The site on this target, a Rad60/SUMO-like domain-containing protein from Paramecium, posed a problem of mixed chemistry. A binder had to satisfy the backbone of an exposed strand and cover aromatic side chains, while accommodating acidic and basic residues on the neighbouring helix and loops.

Target sequence: MSKDIVCTIDYPGGDKKFRVYLDSQKTPLDLMREFQPQIVQNQNKITFYFKQVVLNPNVPFLDQNIKDEDTILMNVEAEGG

Starting binder, a nanobody (VHH): EVQLQASGGGFVQPGGSLRLSCAASGSDVIVLIVGWFRQAPGKEREFVSAINTLSPSTSYYADSVKGRFTISRDNSKNTVYLQMNSLRAEDTATYYCAPVLVSSLRPSKRYWGQGTQVTVSS

Backbone model:
């Protein structure tokens, strides 16, 4: 069954939460690209965590135990929040 | 759950303008990517425009509407607009807004609200 999932991205550094919609092929790297206009050019690093474990940017979310309605923590390093 | 609701449709003459609204409700959570889609009777639903709500300069348009339609977001954060200028008969359709999947121009299948009718007729 082809399905998409919805996740909440919790970004405490900006005091914001985002709803993102993912199919089975999408990776943390794909999601980083959506934030990229504001971040990538300054050596800022985005890291995604689920249950305190860093997610591999090159592995699909769904292959790293992410399920529908899960919350993923987004951290931006090197710039200070 | 966040609800997206399209409104602002109507009857307009060719060459006229309309502004559609896509209001989010039910949460202070921001839908990252919102898109407009349309469907005319007997035709497939098609992509019209999408915006990354964090980066208003990151907007996408179907070729058929480039230069005539502008997608934007209000500073209130829960409303996305589609300004439609120079309307043509072929723009007649029901217009829908929906969340867009990351790194694609495909709408989420989980989320279809009522559309708003746009009719362009002489």
């Amino acid at each position: 069954m082809s399905k998409d999932i919805v996740c909440t991205i919790d970004y405490p550094g900006g005091d914001k939460k985002f709803r993102v919609y993912l199919d089975s092929q999408k990776t943390p790297l794909d999601l980083m690209r959506e934030f990229q206009p504001q971040i990538v050019q300054n050596q800022n690093k985005i890291t995604f965590y689920f249950k305190q474990v860093v997610l591999n940017p090159n592995v699909p979310f769904l292959d790293q135990n992410i399920k529908d309605e899960d919350t993923i923590l987004m951290n931006v390093e090197a710039e200070g929040g | 759950e966040v609800q997206l609701q399209a409104s602002g449709g109507g009857f307009v003459q060719p060459g006229g303008s309309l502004r559609l609204s896509c209001a989010a409700s039910g949460s202070d959570v921001i839908v990252l990517i919102v898109g407009w889609f349309r469907q005319a009777p007997g035709k497939e639903r098609e992509f019209v425009s999408a915006i990354n709500t964090l980066s208003p300069s990151t907007s996408y348009y179907a070729d058929s509407v480039k230069g005539r339609f502008t997608i934007s977001r209000d500073n209130s954060k829960n409303t996305v607009y589609l300004q439609m200028n120079s309307l043509r008969a072929e723009d007649t359709a029901t217009y829908y807004c929906a969340p867009v999947l990351v790194s694609s121009l495909r709408p989420s299948k989980r989320y279809w609200g009522q559309g708003t009718q746009v009719t362009v007729s002489s």

Every structure and binding outcome here came from computation, and none from experiment. Residues are numbered sequentially along each chain, without an antibody numbering scheme. All substitutions were in the binder, and each mutant was made from, and compared with, the best design so far.

## Leu101→Gln and Ser103→Tyr

This CDR3 double mutant showed reduced predicted binding. Leu101 had rested against target Asp4, Tyr21 and Leu22; glutamine hydrogen-bonded to Asp4 but left Leu22. Tyr103 still hydrogen-bonded to target Glu34, but lost serine's contact with target Lys26 and its bond to the Asp30 backbone. Between them, binder Val102 shifted away from target Asp30 and Leu31. Poorer packing was a plausible cause, though neither substitution could be blamed alone.

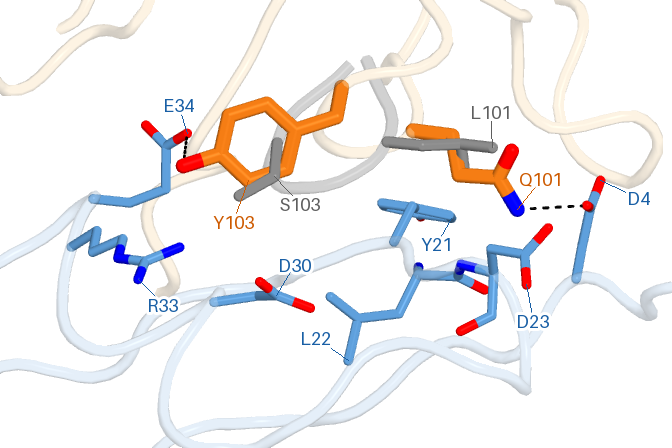
Leu101→Gln and Ser103→Tyr, with old side chains in gray, new ones in orange, and target residues including Asp4, Tyr21 and Glu34 in blue. Throughout, dashed lines are the polar contacts of just the one model drawn; a bond that most other predictions lack is treated as absent in the text.

## Leu32→Lys

Leu32→Lys, in CDR1, was expected to bind more weakly than the best design so far. Lysine kept leucine's backbone pairing with target Arg19 and its contacts with Val20, Glu34 and Phe35, adding a hydrogen bond to the Glu34 backbone. Binder Val29 lost target Phe18. The new bond probably could not repay the cost of putting a charge in hydrophobic surroundings.

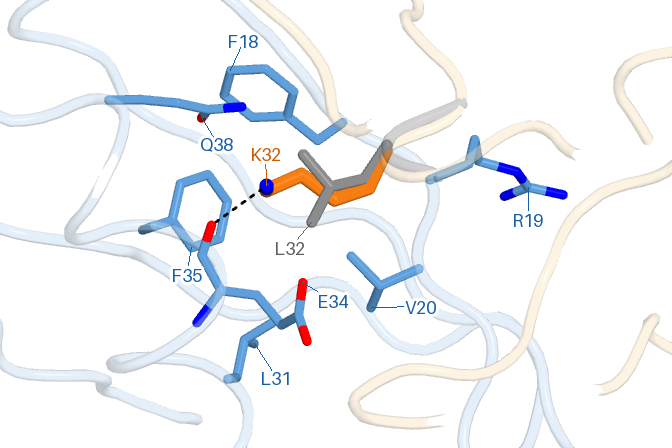
Leu32→Lys beside target Arg19, Val20, Glu34 and Phe35.

## Pro99→Val and Arg110→Trp

This CDR3 pair was classed as strongly affinity-reducing in the predictions. Pro99 had lain against target Tyr21, while Arg110 had touched target Asp4, Val6 and Tyr21 and formed salt bridges with Asp68 and Glu69. The mutant could not be placed reliably, so its contacts were unknown. Removing the charge beside an acidic loop, losing proline's rigidity, or both could have been responsible.

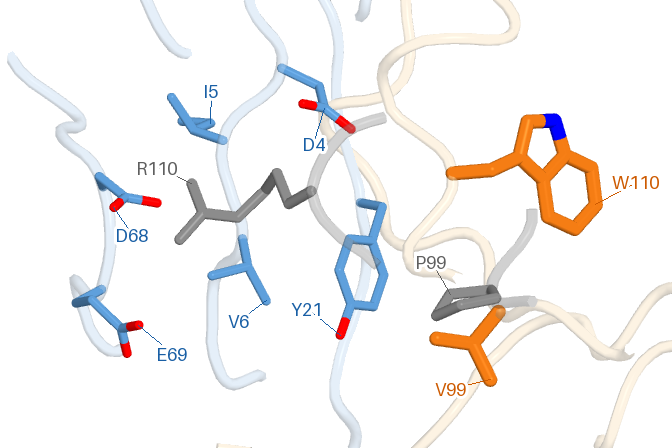
Pro99→Val and Arg110→Trp laid onto the earlier design's pose, near target Tyr21, Asp68 and Glu69.

## Val31→Ile

Val31→Ile, in CDR1, represented essentially no predicted change from the best design so far. Either side chain only grazed target Arg19 and Tyr21, which may explain why an extra carbon mattered little. Binder Tyr111 gained contact with target Tyr21, but valine was retained.

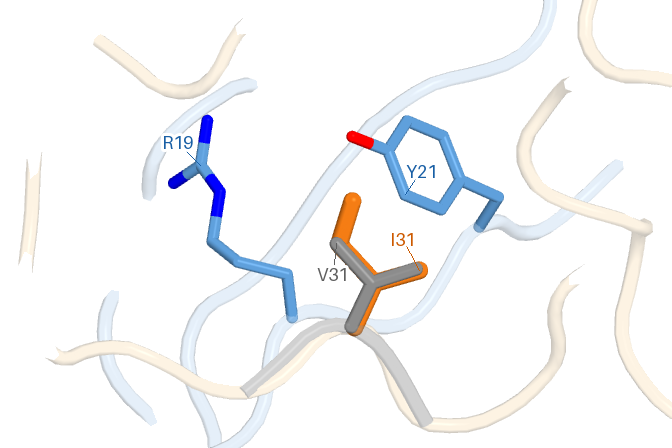
Val31→Ile near target Arg19 and Tyr21.

## Leu101→Val

With Leu101→Val, modelled binding deteriorated. The shorter side chain kept target Tyr21 and Leu22 and picked up Asp23, but no longer reached Asp4. Binder Val102 and Ser103 stopped packing against target Asp30, and Ser103 also left Lys26. A new salt bridge from binder Arg106 to target Asp4 apparently did not compensate.

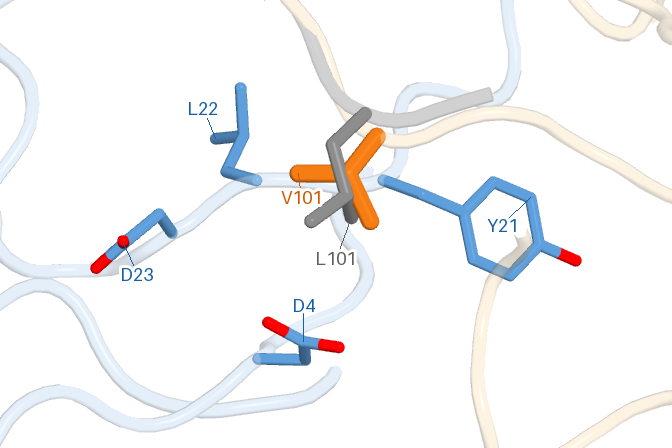
Leu101→Val among target Asp4, Tyr21, Leu22 and Asp23.

## Leu101→Ile

Leu101→Ile had little effect on predicted binding. Isoleucine produced the same neighbouring gains and losses as valine, yet preserved packing against target Asp4. The comparison suggested that valine's shorter reach mattered more than the rearrangement around it. Leucine stayed.

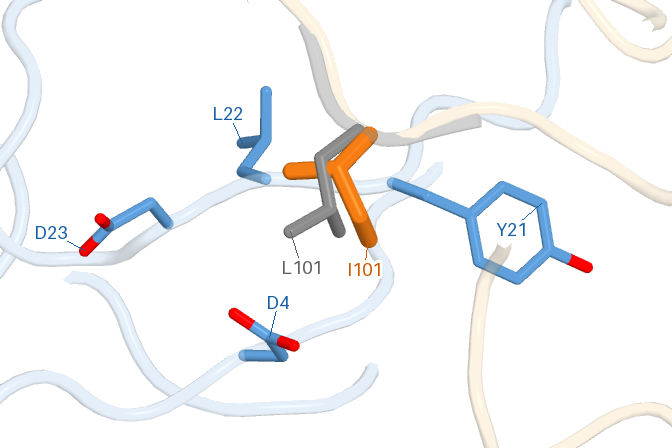
Leu101→Ile among target Asp4, Tyr21, Leu22 and Asp23.

## Ser55→Gly

The CDR2 mutant Ser55→Gly showed roughly unchanged computed binding. Serine had leaned on target Pro37, whereas glycine merely brushed Gln38. The proline contact therefore seemed to contribute little, and the substitution was not kept.

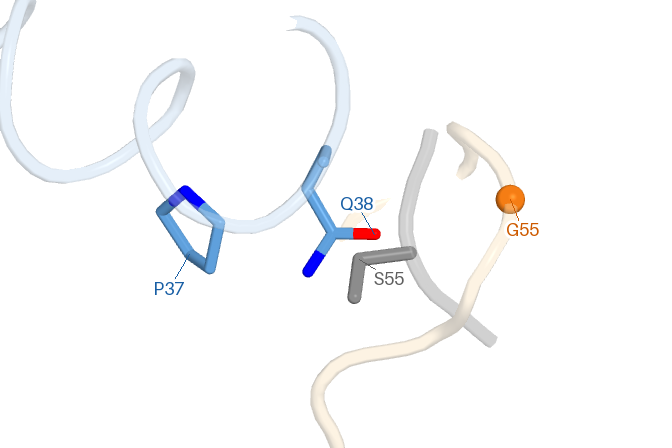
Ser55→Gly near target Pro37 and Gln38.

## Val29→Asp

Val29→Asp, in CDR1, was expected to bind more tightly and became the best design so far. Valine had contacted target Lys17, Phe18 and Arg19; aspartate kept only the basic residues, and binder Val2 also came against Arg19. A negative charge plausibly suited this positive stretch of strand, although no salt bridge was modelled.

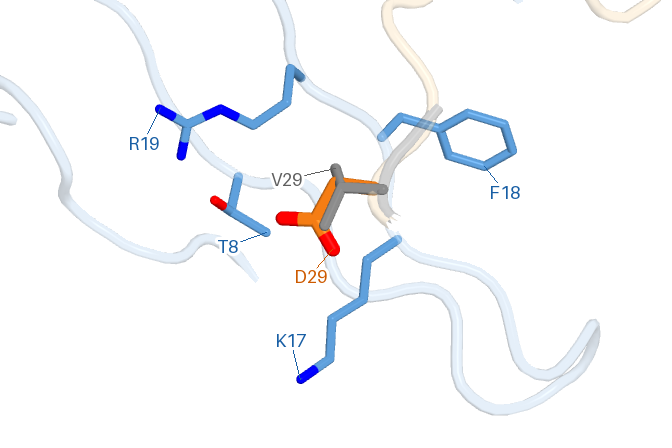
Val29→Asp beside target Lys17, Phe18 and Arg19.

## Asp29→Tyr

Asp29→Tyr was predicted to be affinity-reducing. Tyrosine touched the same target residues, Lys17 and Arg19, while binder Val2 lost its Arg19 contact. With both valine and tyrosine falling behind aspartate, charge appeared more useful here than hydrophobic bulk. Asp29 was carried forward.

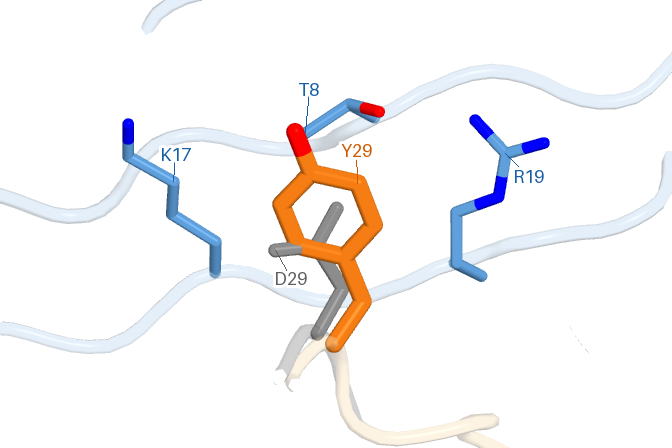
Asp29→Tyr beside target Thr8, Lys17 and Arg19.

## Leu32→Ile and Ser108→Gln

Together, these substitutions marked a large predicted regression. Ile32 kept target Val20 and Phe35 and added Phe18, but lost the backbone pairing with Arg19. In CDR3, Gln108 stayed against target Tyr21 without serine's hydrogen bond to Asp4. Binder Lys109 lost its bond to that aspartate too, and Arg110 stopped packing against target Asp4 and Tyr21. Both binder loops thus lost anchoring, and the damage could not be apportioned.

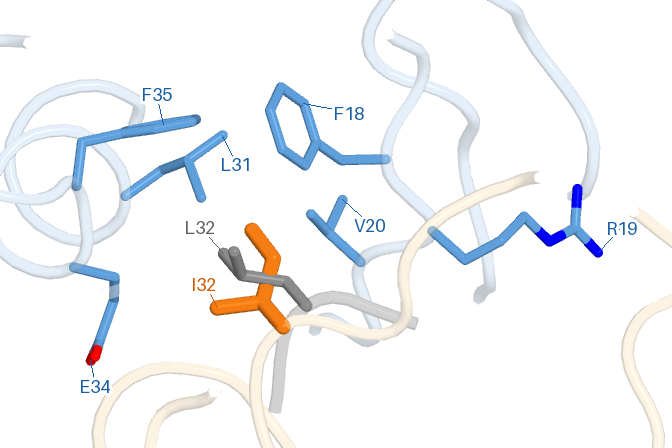
Leu32→Ile among target Phe18, Arg19, Val20 and Phe35.

## Thr58→Arg

With Thr58→Arg, in CDR2, predicted binding remained about the same. Threonine had made no consistent contact, whereas arginine hydrogen-bonded to the backbone of target Arg33 and formed a salt bridge with Glu34. The cost of desolvating and ordering a long side chain may have cancelled those gains. Threonine was retained.

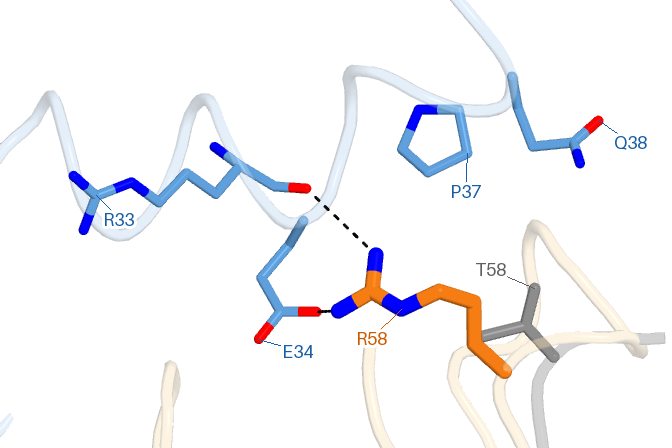
Thr58→Arg near target Arg33, Glu34, Pro37 and Gln38.

## Val31→Leu and Ser108→Thr

This pair weakened modelled binding. Leu31 settled against target Arg19, which valine had only skimmed, while binder Val2 lost that contact. Thr108 preserved serine's hydrogen bond to target Asp4 and its packing against Tyr21. The contacts did not clearly explain the decline.

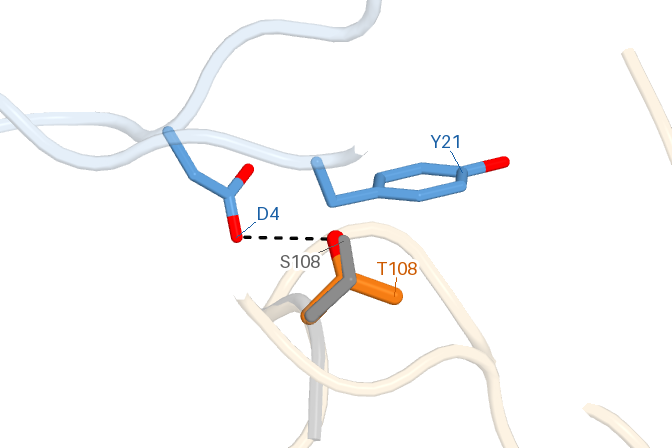
Ser108→Thr beside target Asp4 and Tyr21.

## Leu54→Tyr

The CDR2 mutant Leu54→Tyr showed improved predicted binding, and Tyr54 joined Asp29 in the best design so far. Both side chains lay against target Phe18, on the strand, and Phe35, on the helix. Since the partners were unchanged, a better fit between aromatic rings was only an inference.

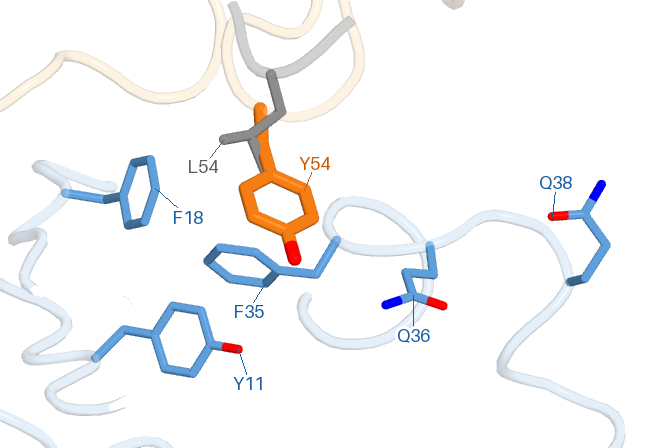
Leu54→Tyr near target Tyr11, Phe18 and Phe35.

## Leu32→Trp

Leu32→Trp was expected to bind far more weakly. Tryptophan maintained the backbone pairing with target Arg19 and the contacts with Phe18, Val20 and Phe35, and extended to Gln38. However, binder Asn52 lost its hydrogen bonds to the side chain and backbone of target Glu34. The large ring probably crowded CDR2 out of its earlier position.

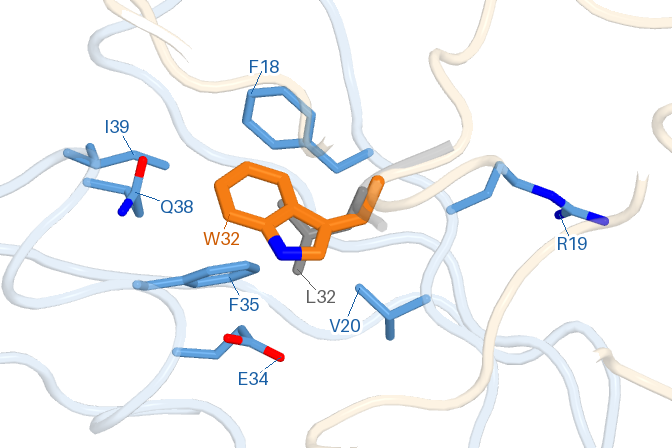
Leu32→Trp among target Phe18, Val20, Glu34, Phe35 and Gln38.

## Ser55→Asn and Thr58→Lys

This CDR2 pair was computed to be affinity-enhancing, and both substitutions were carried forward. By this stage Ser55 had no stable contact, and Thr58 only grazed target Pro37. Asn55 hydrogen-bonded to the target backbone at Glu34 and Gln36; Lys58 did so at Arg33 and Gln36 and also lay against Gln38. These donors plausibly satisfied exposed carbonyls at the end of the helix. Neither was tested alone, so the credit belonged to the pair.

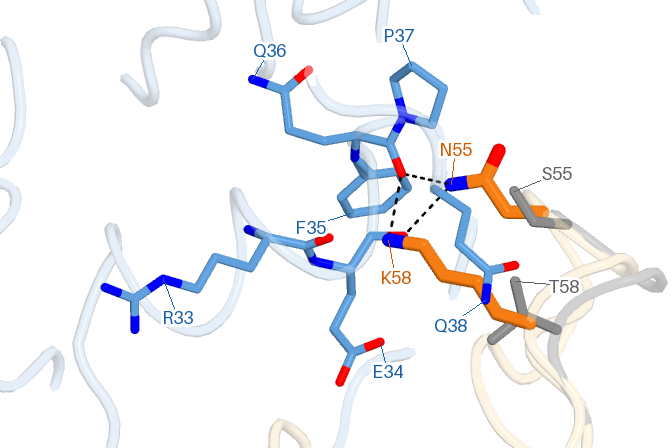
Ser55→Asn and Thr58→Lys along target Arg33 through Gln38.

## Tyr54→Leu

Tyr54→Leu was a predicted step back from the best design so far. Leucine still touched target Phe18 and Phe35, but binder Lys58 lost target Gln38, and binder Val102 lost a backbone hydrogen bond to target Lys26. The reversal supported the preference for tyrosine in the altered CDR2, and Tyr54 stayed.

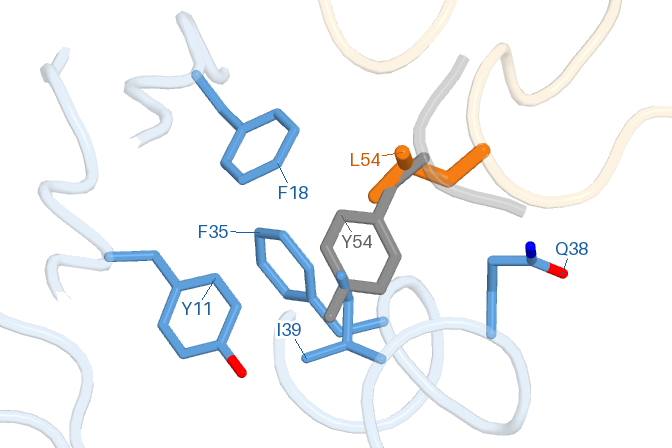
Tyr54→Leu near target Phe18, Phe35 and Gln38.

## What the predictions favored

The best design overall carried Val29→Asp, Leu54→Tyr, Ser55→Asn and Thr58→Lys. Its predicted binding was far better than that of the start, and its interface was modelled with confidence.

Final sequence: EVQLQASGGGFVQPGGSLRLSCAASGSDDIVLIVGWFRQAPGKEREFVSAINTYNPSKSYYADSVKGRFTISRDNSKNTVYLQMNSLRAEDTATYYCAPVLVSSLRPSKRYWGQGTQVTVSS

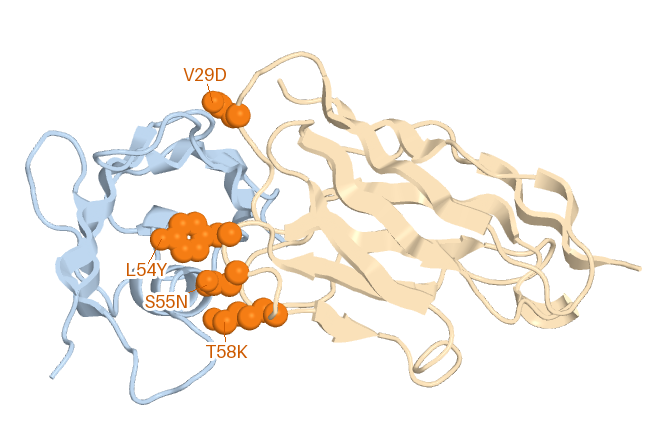
The whole final complex, with the target in pale blue, the binder in pale orange and side chains that differ from the start as orange spheres.

Along the target strand, the predictions favored keeping the backbone pairing made by binder Ile30, Leu32 and Val102, with aspartate at binder position 29 facing target Lys17 and Arg19. The hydrophobic patch around target Phe18 and Phe35 was best served by leucine at binder position 32 and tyrosine at 54. At the helix end, binder Asn55 and Lys58 together supplied hydrogen-bond donors. In CDR3, the favored designs had leucine or isoleucine at 101 and serine at 108 against target Asp4 and Tyr21, with binder Pro99 on that tyrosine and Arg110 beside the target's acidic loop.

The predictions argued against lysine or tryptophan at binder position 32, valine or tyrosine at 29, and shortening 101 to valine. Changes at 99, 103, 108 and 110 fared poorly but were tested only in pairs, so those cautions were less certain. Added contacts alone did not ensure better predicted binding, particularly when existing hydrogen bonds were lost in exchange.